Scientist: This site on an alpha/beta hydrolase from an unclassified Leisingera mixes greasy helix and strand surfaces with charged side chains and exposed loop backbone. How can an antibody Fv cover the nonpolar parts while satisfying the polar ones?

The target is: MSKINTQQSISDWRILSELQGIPRASQFVMMGGEVRLVRGEQTAAPECRWLVQLHGFSARGATLRDALDSWIVIAGLSPFGMP

The starting Fv is: VH: EVQLQQSGPELVKPGASVKMSCKASGYDFTIILFHWNKQSHGKSLEWIGYIGTQPDGKGYNHKFKGKATLTVDKSSSTAYMDVRTLTSEDSAVYYCGRGDRMGFDYWGQGTTLTVSS VL: DVLMTQTPLSLPVSLGDQASISCRSSQTDSPSLLLELIEWYLQKPGQSPKLLIYKGDSKTSGVPDRFSGSGSGTDFTLKISRVEAEDLGVYYCFQFHMKDLTFGGGTKLEIK

Predicted structure:
């Protein structure tokens, strides 16, 4: 029986960690993730211009890659993200 | 060696609906989502949407919301696209594709839809 | 919506010429950070598109060394150092932006 893993929400970060480029960005949004550029005078540093958000976790980065990398780390360290 | 086989050509009347299929076969641990694209004769490609199988989910180009509906049958590795309320502007070749870890490098052969009176 | 503008629309060449195809994103906020979200496709007549370049500058398996992708700001370029007959067809750039995927309008590479 190919039962869906009971860690479905935990496995989201694992799936993303195996992807890059357009497939990773697309997968993140398909999972309900939000992707934004933080604009305006409030942004002090370029390394924080990308904002991604999913499952109550947010992360920033200078590139979408960096923001998603950070999101994956944060999600993997949470009590719900730990194996 | 992932292969995507799309359903055959369709000739339909305006106002009808059509449901196309895209069956994935071959060995692939890295395919996560299907995407669909439209190409009217002699025109550029347009992205329609994507649908995921791990986990379930979908996203649409806003131009195609309400026009196209994406579904997937995981047990047969088959994605479907239903296009409703057909007009002559829907005549096109429709391509499905599946993503690899790095890019969308697996594409079906296309399904030609002709909407004619 | 982000637009991807390709130039030229038609690129007539002689075999052995260098070809350069440009794609510009209308997104202006973080242009130098977009390269990883760019793909290039070649579509030959009667065929499905084939992925040539992913992440802006990485060649897929089987793509000859004469192809190269690059980008700076909002501008992205595909170069072919010496055009061969098998390279003819329509080239598309492709971008992810926020939640949308967008193709460029295409560049037809053809013989003079």
């Amino acid at each position: 029986m190919s039962k869906i893993n009971t860690q479905q929400s935990i496995s989201d970060w694992r799936i993303l960690s195996e992807l890059q480029g357009i497939p990773r960005a697309s997968q993140f949004v398909m999972m309900g993730g939000e992707v934004r550029l933080v604009r305006g005078e409030q942004t002090a540093a370029p390394e924080c211009r990308w904002l991604v958000q999913l499952h109550g976790f947010s992360a920033r980065g200078a590139t979408l890659r960096d923001a998603l990398d950070s999101w994956i780390v944060i999600a993997g360290l949470s009590p719900f993200g730990m194996p | 060696e992932v292969q995507l086989q799309q359903s055959g050509p369709e000739l339909v009347k305006p106002g009808a609906s059509v449901k196309m299929s895209c069956k994935a076969s071959g060995y692939d641990f890295t395919i996560i989502l299907f995407h669909w694209n439209k190409q009217s004769h002699g025109k550029s490609l347009e992205w329609i949407g994507y649908i995921g199988t791990q986990p379930d989910g979908k996203g649409y180009n806003h131009k195609f919301k309400g026009k196209a509906t994406l579904t997937v049958d995981k047990s047969s590795s088959t994605a479907y696209m239903d296009v409703r309320t057909l007009t002559s502007e829907d005549s096109a070749v429709y391509y499905c594709g599946r993503g690899d870890r790095m890019g969308f490098d697996y594409w079906g052969q296309g399904t030609t839809l002709t909407v004619s009176s | 919506d982000v637009l991807m503008t390709q130039t030229p629309l038609s690129l007539p060449v002689s075999l052995g010429d260098q070809a350069s195809i440009s794609c510009r994103s209308s997104q202006t906020d973080s242009p130098s950070l977009l390269l990883e979200l760019i793909e290039w496709y070649l579509q030959k007549p009667g065929q499905s598109p084939k992925l040539l370049i992913y992440k802006g500058d990485s060649k897929t398996s089987g793509v000859p060394d004469r192809f190269s992708g690059s980008g700076s700001g909002t501008d992205f370029t595909l170069k072919i150092s010496r055009v061969e007959a098998e390279d003819l067809g329509v080239y598309y750039c492709f971008q992810f932006h926020m939640k949308d995927l967008t193709f460029g309008g295409g560049t037809k590479l053809e013989i003079k």

Colleague: We can compare variants with a baseline, the best design so far. Every structure and binding outcome here is a computed estimate, with no measurement behind it. Numbering is sequential along each chain.

Scientist: What does heavy-chain D100T do? This CDR-H3 aspartate only grazes target L19 and P23.

Colleague: Predicted binding is essentially unchanged, so the baseline stays. Threonine grazes the same residues, while heavy-chain F104 gains contact with target P23 and light-chain K55 nears the like-charged target R65. The position probably contributes little directly.

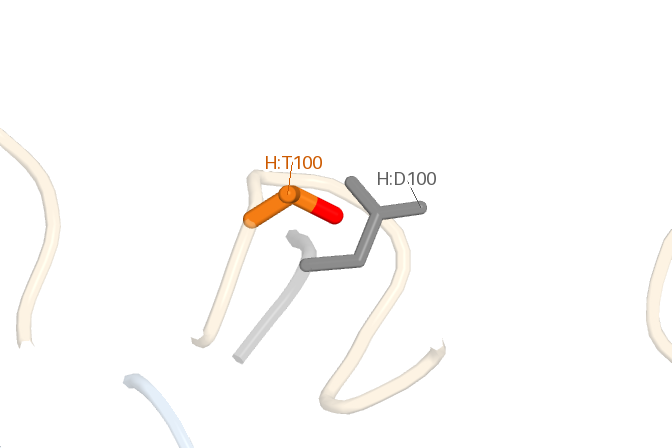
Heavy-chain D100T, with the old side chain gray and the new orange; target residues, blue in close-ups, are too distant to appear here. Each close-up shows one of several predicted models, with close polar atoms joined by dashes; the text follows the consensus of the predictions, so the two can differ.

Scientist: And light-chain K55H, in CDR-L2? The lysine hydrogen-bonds to target Q20 and lies against G21.

Colleague: That is predicted to diminish binding sharply. Histidine touches target Q20 and bonds to the G21 backbone instead, while light-chain F96 and M98 lose some nonpolar contacts. Lysine's reach may allow the Q20 bond without disturbing that packing.

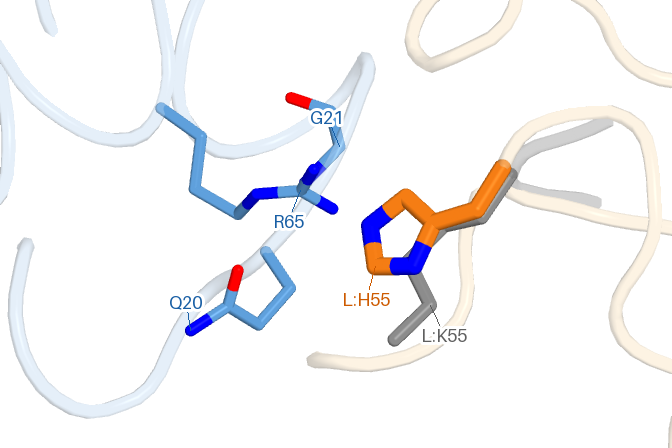
Light-chain K55H beside target Q20, G21 and R65.

Scientist: In CDR-L1, light-chain E36 rests against target R65 and hydrogen-bonds to its backbone. What about E36Q?

Colleague: Modelled binding diminishes greatly. Glutamine still touches target R65 but loses the backbone bond, and nearby packing rearranges. The two side chains are similar in size, so the carboxylate's charge and stronger hydrogen-bond acceptance likely matter.

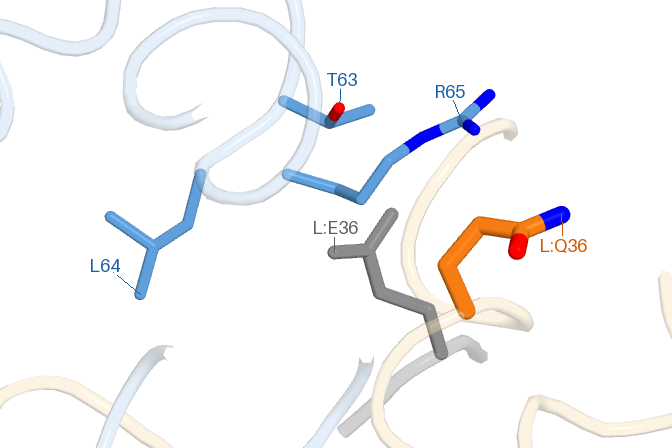
Light-chain E36Q with target T63, L64 and R65.

Scientist: Light-chain S32, in the same loop, has no consistent target contact. How does S32I fare?

Colleague: It is predicted to boost binding and becomes the baseline. Isoleucine reaches target L37 on a strand, and light-chain E36 gains contact with target L64. A branched hydrocarbon probably shields that strand leucine from water better than serine can.

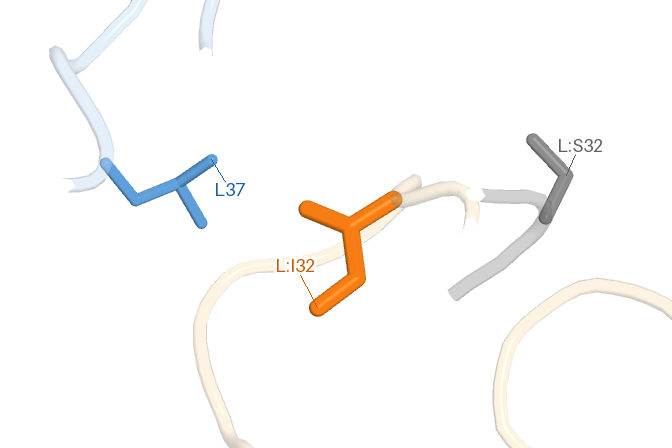
Light-chain S32I near target L37, with the old binder laid onto the new pose.

Scientist: Its neighbour, light-chain L33, touches target A62 and T63. What happens with L33Y?

Colleague: The mutation boosts predicted binding, so the baseline now carries both S32I and L33Y. Tyrosine keeps only the target T63 contact, light-chain D29 loses its salt bridge to target R39, and light-chain E36 loses its packing against target L64. These contacts don't explain the gain.

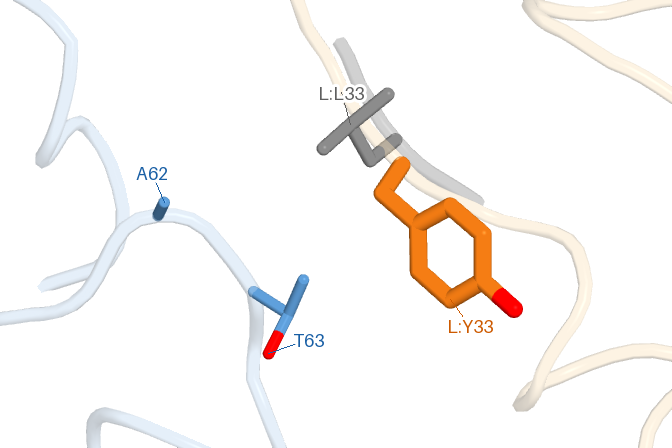
Light-chain L33Y beside target A62 and T63.

Scientist: What about heavy-chain G52D? That CDR-H2 glycine just brushes target M30.

Colleague: Binding is predicted to diminish severely. The variant has no reliable modelled placement, so its contacts are unknown. A charged group may fit poorly beside the nonpolar methionine.

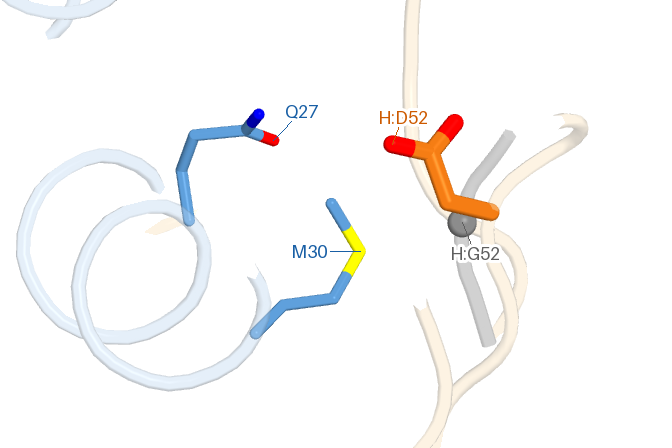
Heavy-chain G52D laid onto the earlier design's pose, near target Q27 and M30.

Scientist: Light-chain E39, at the end of CDR-L1, sits against target I22. How does E39L compare?

Colleague: It greatly diminishes expected binding, and no dependable complex emerges. Leucine looks like a natural partner for isoleucine, but the glutamate might support the antibody's own loops. Without contacts, that remains a guess.

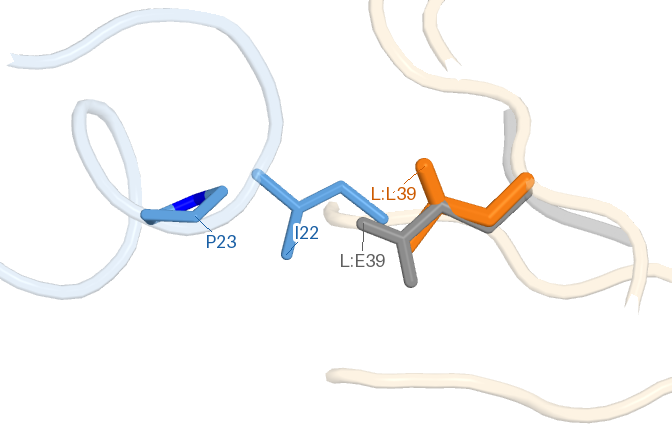
Light-chain E39L laid onto the earlier design's pose, beside target I22 and P23.

Scientist: And light-chain L101T? This CDR-L3 leucine makes only glancing contact with target I22 and S26.

Colleague: Predicted binding diminishes steeply, and the binding orientation becomes uncertain. Perhaps leucine braces neighbouring interface residues in a way that the smaller, more polar threonine cannot.

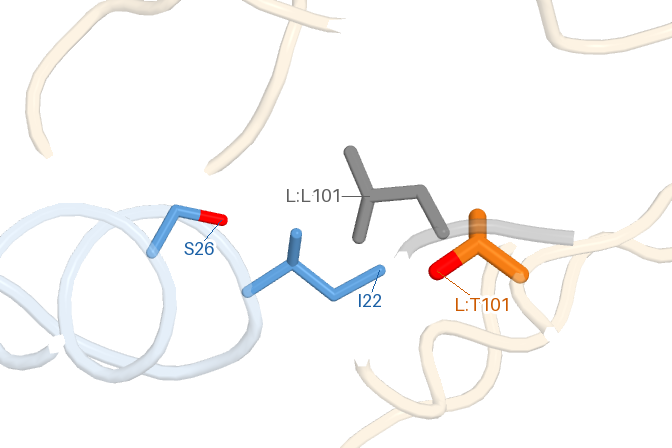
Light-chain L101T with target I22 and S26.

Scientist: Light-chain L37, in CDR-L1, nestles against target W50 and L64. What does L37M do?

Colleague: It is predicted to diminish binding. Methionine keeps target L64 and reaches G21 and A25, but leaves W50. Light-chain E36 also loses its bonds to the target L64 and R65 backbone. Leucine's branched shape may seat this loop better.

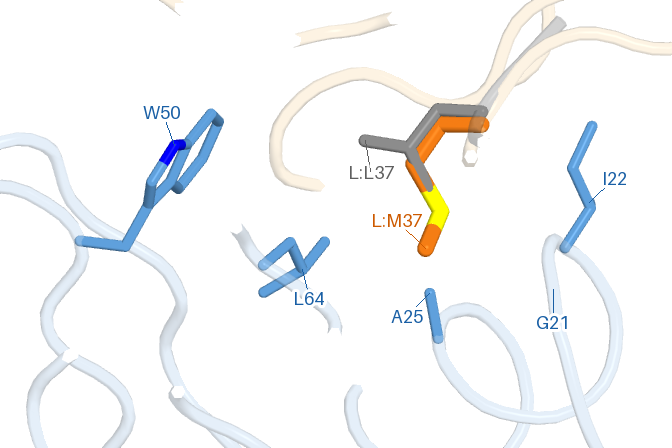
Light-chain L37M among target G21, I22, A25, W50 and L64.

Scientist: Heavy-chain G57, in CDR-H2, scarcely reaches target M30. What about G57Y?

Colleague: Computed binding diminishes. Tyrosine covers target M30 and M31 and bonds to the M31 backbone. However, heavy-chain Q54 loses its backbone bond to target Q27, and heavy-chain P55 leaves target M31. The new contacts seem to cost the loop its existing fit.

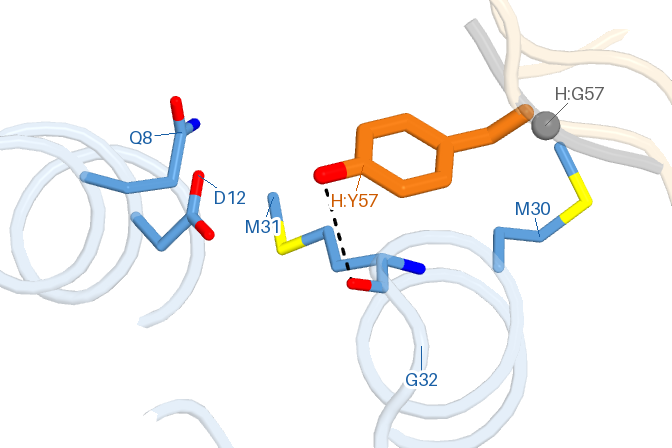
Heavy-chain G57Y with target Q8, D12, M30, M31 and G32.

Scientist: How about heavy-chain F104K? The CDR-H3 phenylalanine lies against target I22 and P23.

Colleague: That variant is predicted to diminish binding greatly. Lysine finds no lasting contact, and the backbone bond between heavy-chain R101 and target Q20 disappears. A charged tip is probably a poor substitute for a ring on this nonpolar patch.

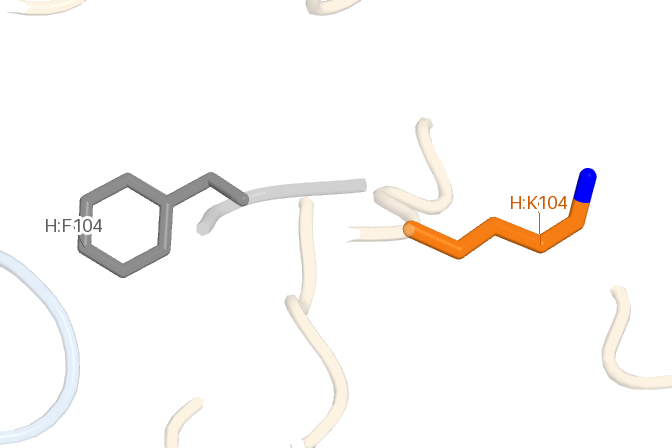
Heavy-chain F104K, with the old binder laid onto the new pose and no target residue near enough to draw.

Scientist: Back at the glycine skimming target M30, what does heavy-chain G57V give?

Colleague: Sharply diminished binding, in the prediction. Valine contacts target M30, but heavy-chain Y50 leaves target S26, and light-chain D29 loses the salt bridge it makes with target R49 in the baseline. Valine's branching may restrict a backbone shape that glycine allows.

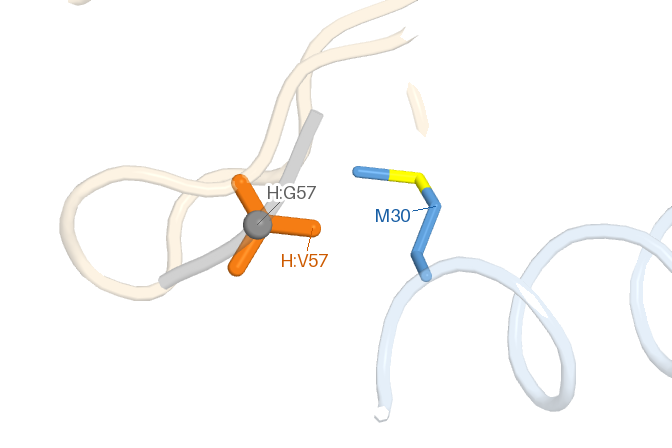
Heavy-chain G57V beside target M30.

Scientist: Light-chain L34, in CDR-L1, leans on target W50. What happens with L34V?

Colleague: Expected binding diminishes by a wide margin. Valine makes no stable target contact, light-chain D29 switches from target R49 to R39, and light-chain E36 loses its bond to the target L64 backbone. Valine is probably too short to reach the tryptophan.

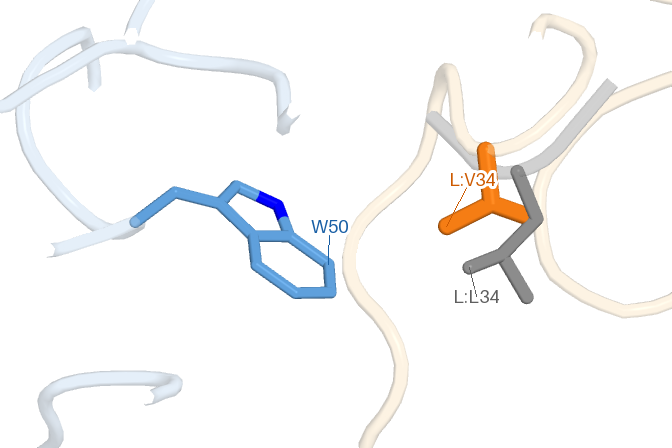
Light-chain L34V beside target W50.

Scientist: And heavy-chain G57N, putting an amide where glycine brushes target M30?

Colleague: It strongly diminishes modelled binding. Asparagine touches target M30 and bonds to its backbone, but heavy-chain Q54 and P55 lose their holds on target Q27 and M31. As with tyrosine, a new hydrogen bond apparently cannot repay the disturbance.

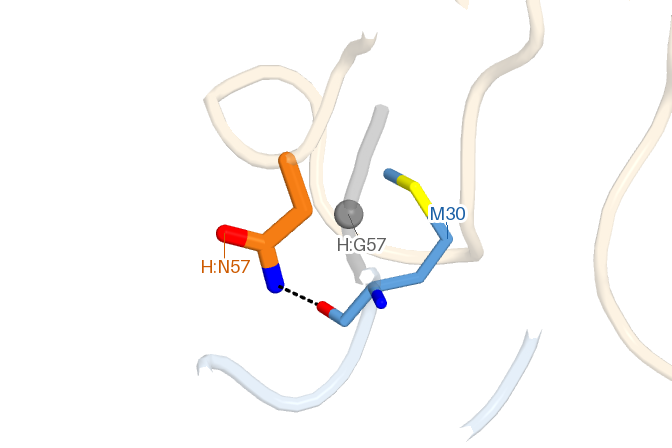
Heavy-chain G57N beside target M30.

Scientist: What about a long, charged side chain at that marginal contact with target M30, heavy-chain G57R?

Colleague: Binding is predicted to diminish greatly. Arginine forms a salt bridge with target D12 and touches M31, yet the same heavy-chain Q54 and P55 contacts vanish. Aromatic, branched, polar and charged replacements all fall short, suggesting that glycine's small size or flexibility matters.

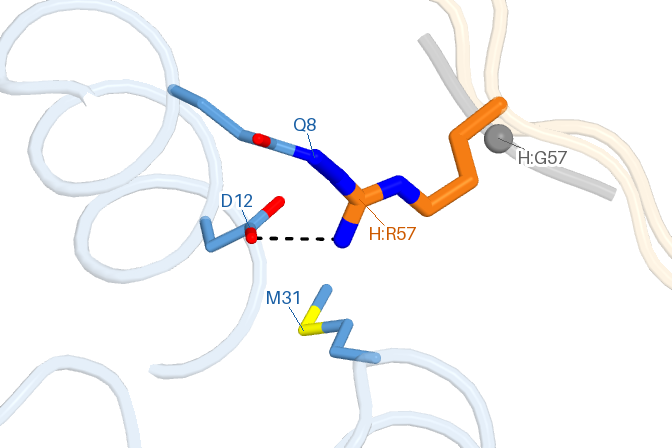
Heavy-chain G57R near target Q8, D12 and M31, with the old binder laid onto the new pose.

Scientist: How does light-chain L37Y fare, replacing the leucine against target W50 and L64?

Colleague: Predicted binding diminishes severely. Tyrosine touches target G21, I22, A25 and L64 and bonds to the R65 backbone. But both it and light-chain L34 lose target W50, and light-chain E36 loses its bond to the target L64 backbone. Like methionine, it seems to trade useful contacts for less useful ones.

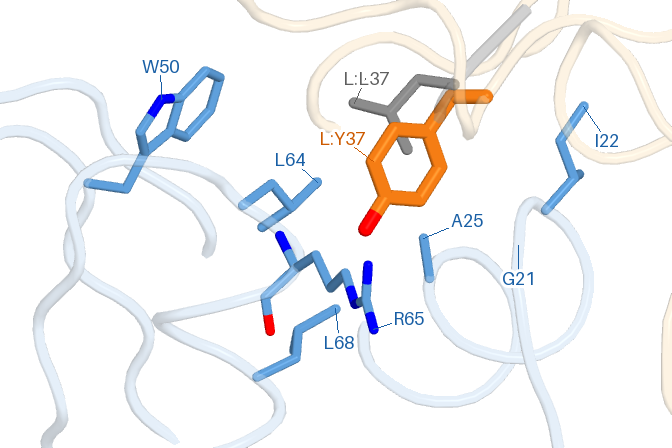
Light-chain L37Y among target G21, I22, A25, W50, L64 and R65.

Scientist: And heavy-chain F104D, where the ring meets target I22 and P23?

Colleague: That is expected to diminish binding sharply. Aspartate holds no steady contact, heavy-chain R101 loses its backbone bond to target Q20, and light-chain K55 leaves target G21. With either charge disfavored, this position likely needs nonpolar bulk.

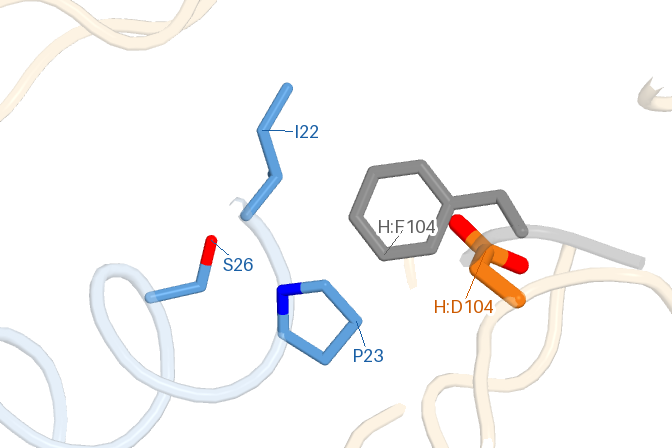
Heavy-chain F104D with target I22, P23 and S26.

Scientist: Which design comes out best overall?

Colleague: The one carrying light-chain S32I and L33Y. Together they are predicted to boost binding over the start, with moderate confidence in the modelled interface.

Its sequence is: VH: EVQLQQSGPELVKPGASVKMSCKASGYDFTIILFHWNKQSHGKSLEWIGYIGTQPDGKGYNHKFKGKATLTVDKSSSTAYMDVRTLTSEDSAVYYCGRGDRMGFDYWGQGTTLTVSS VL: DVLMTQTPLSLPVSLGDQASISCRSSQTDSPIYLLELIEWYLQKPGQSPKLLIYKGDSKTSGVPDRFSGSGSGTDFTLKISRVEAEDLGVYYCFQFHMKDLTFGGGTKLEIK

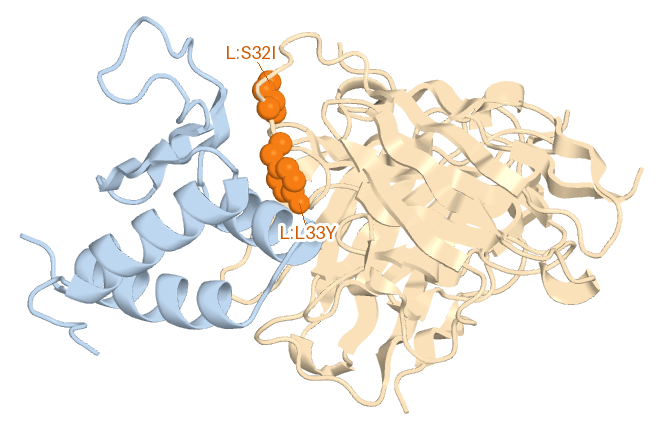
The final complex, with the target pale blue, the binder pale orange, and light-chain I32 and Y33 as orange spheres.

Scientist: So what does this target want from a binder?

Colleague: The predictions favor well-fitted nonpolar cover over two areas. Around target I22, that means the rings of heavy-chain F104 and light-chain F94 and F96. Across target L37, W50 and L64, it means light-chain I32, L34, L37 and M98, with Y33 beside target T63. The roles of light-chain F94, F96 and M98 rest on modelled contacts alone.

At the polar edges, they favor light-chain E36 for the target L64 and R65 backbone, light-chain K55 for target Q20, and an intact backbone bond from heavy-chain R101 to that same glutamine. They also favor keeping heavy-chain G52 and G57 and light-chain E39 and L101, despite their modest contacts. They disfavor charge at heavy-chain 104, reshaping the leucines against target W50, and adding contacts that displace existing ones.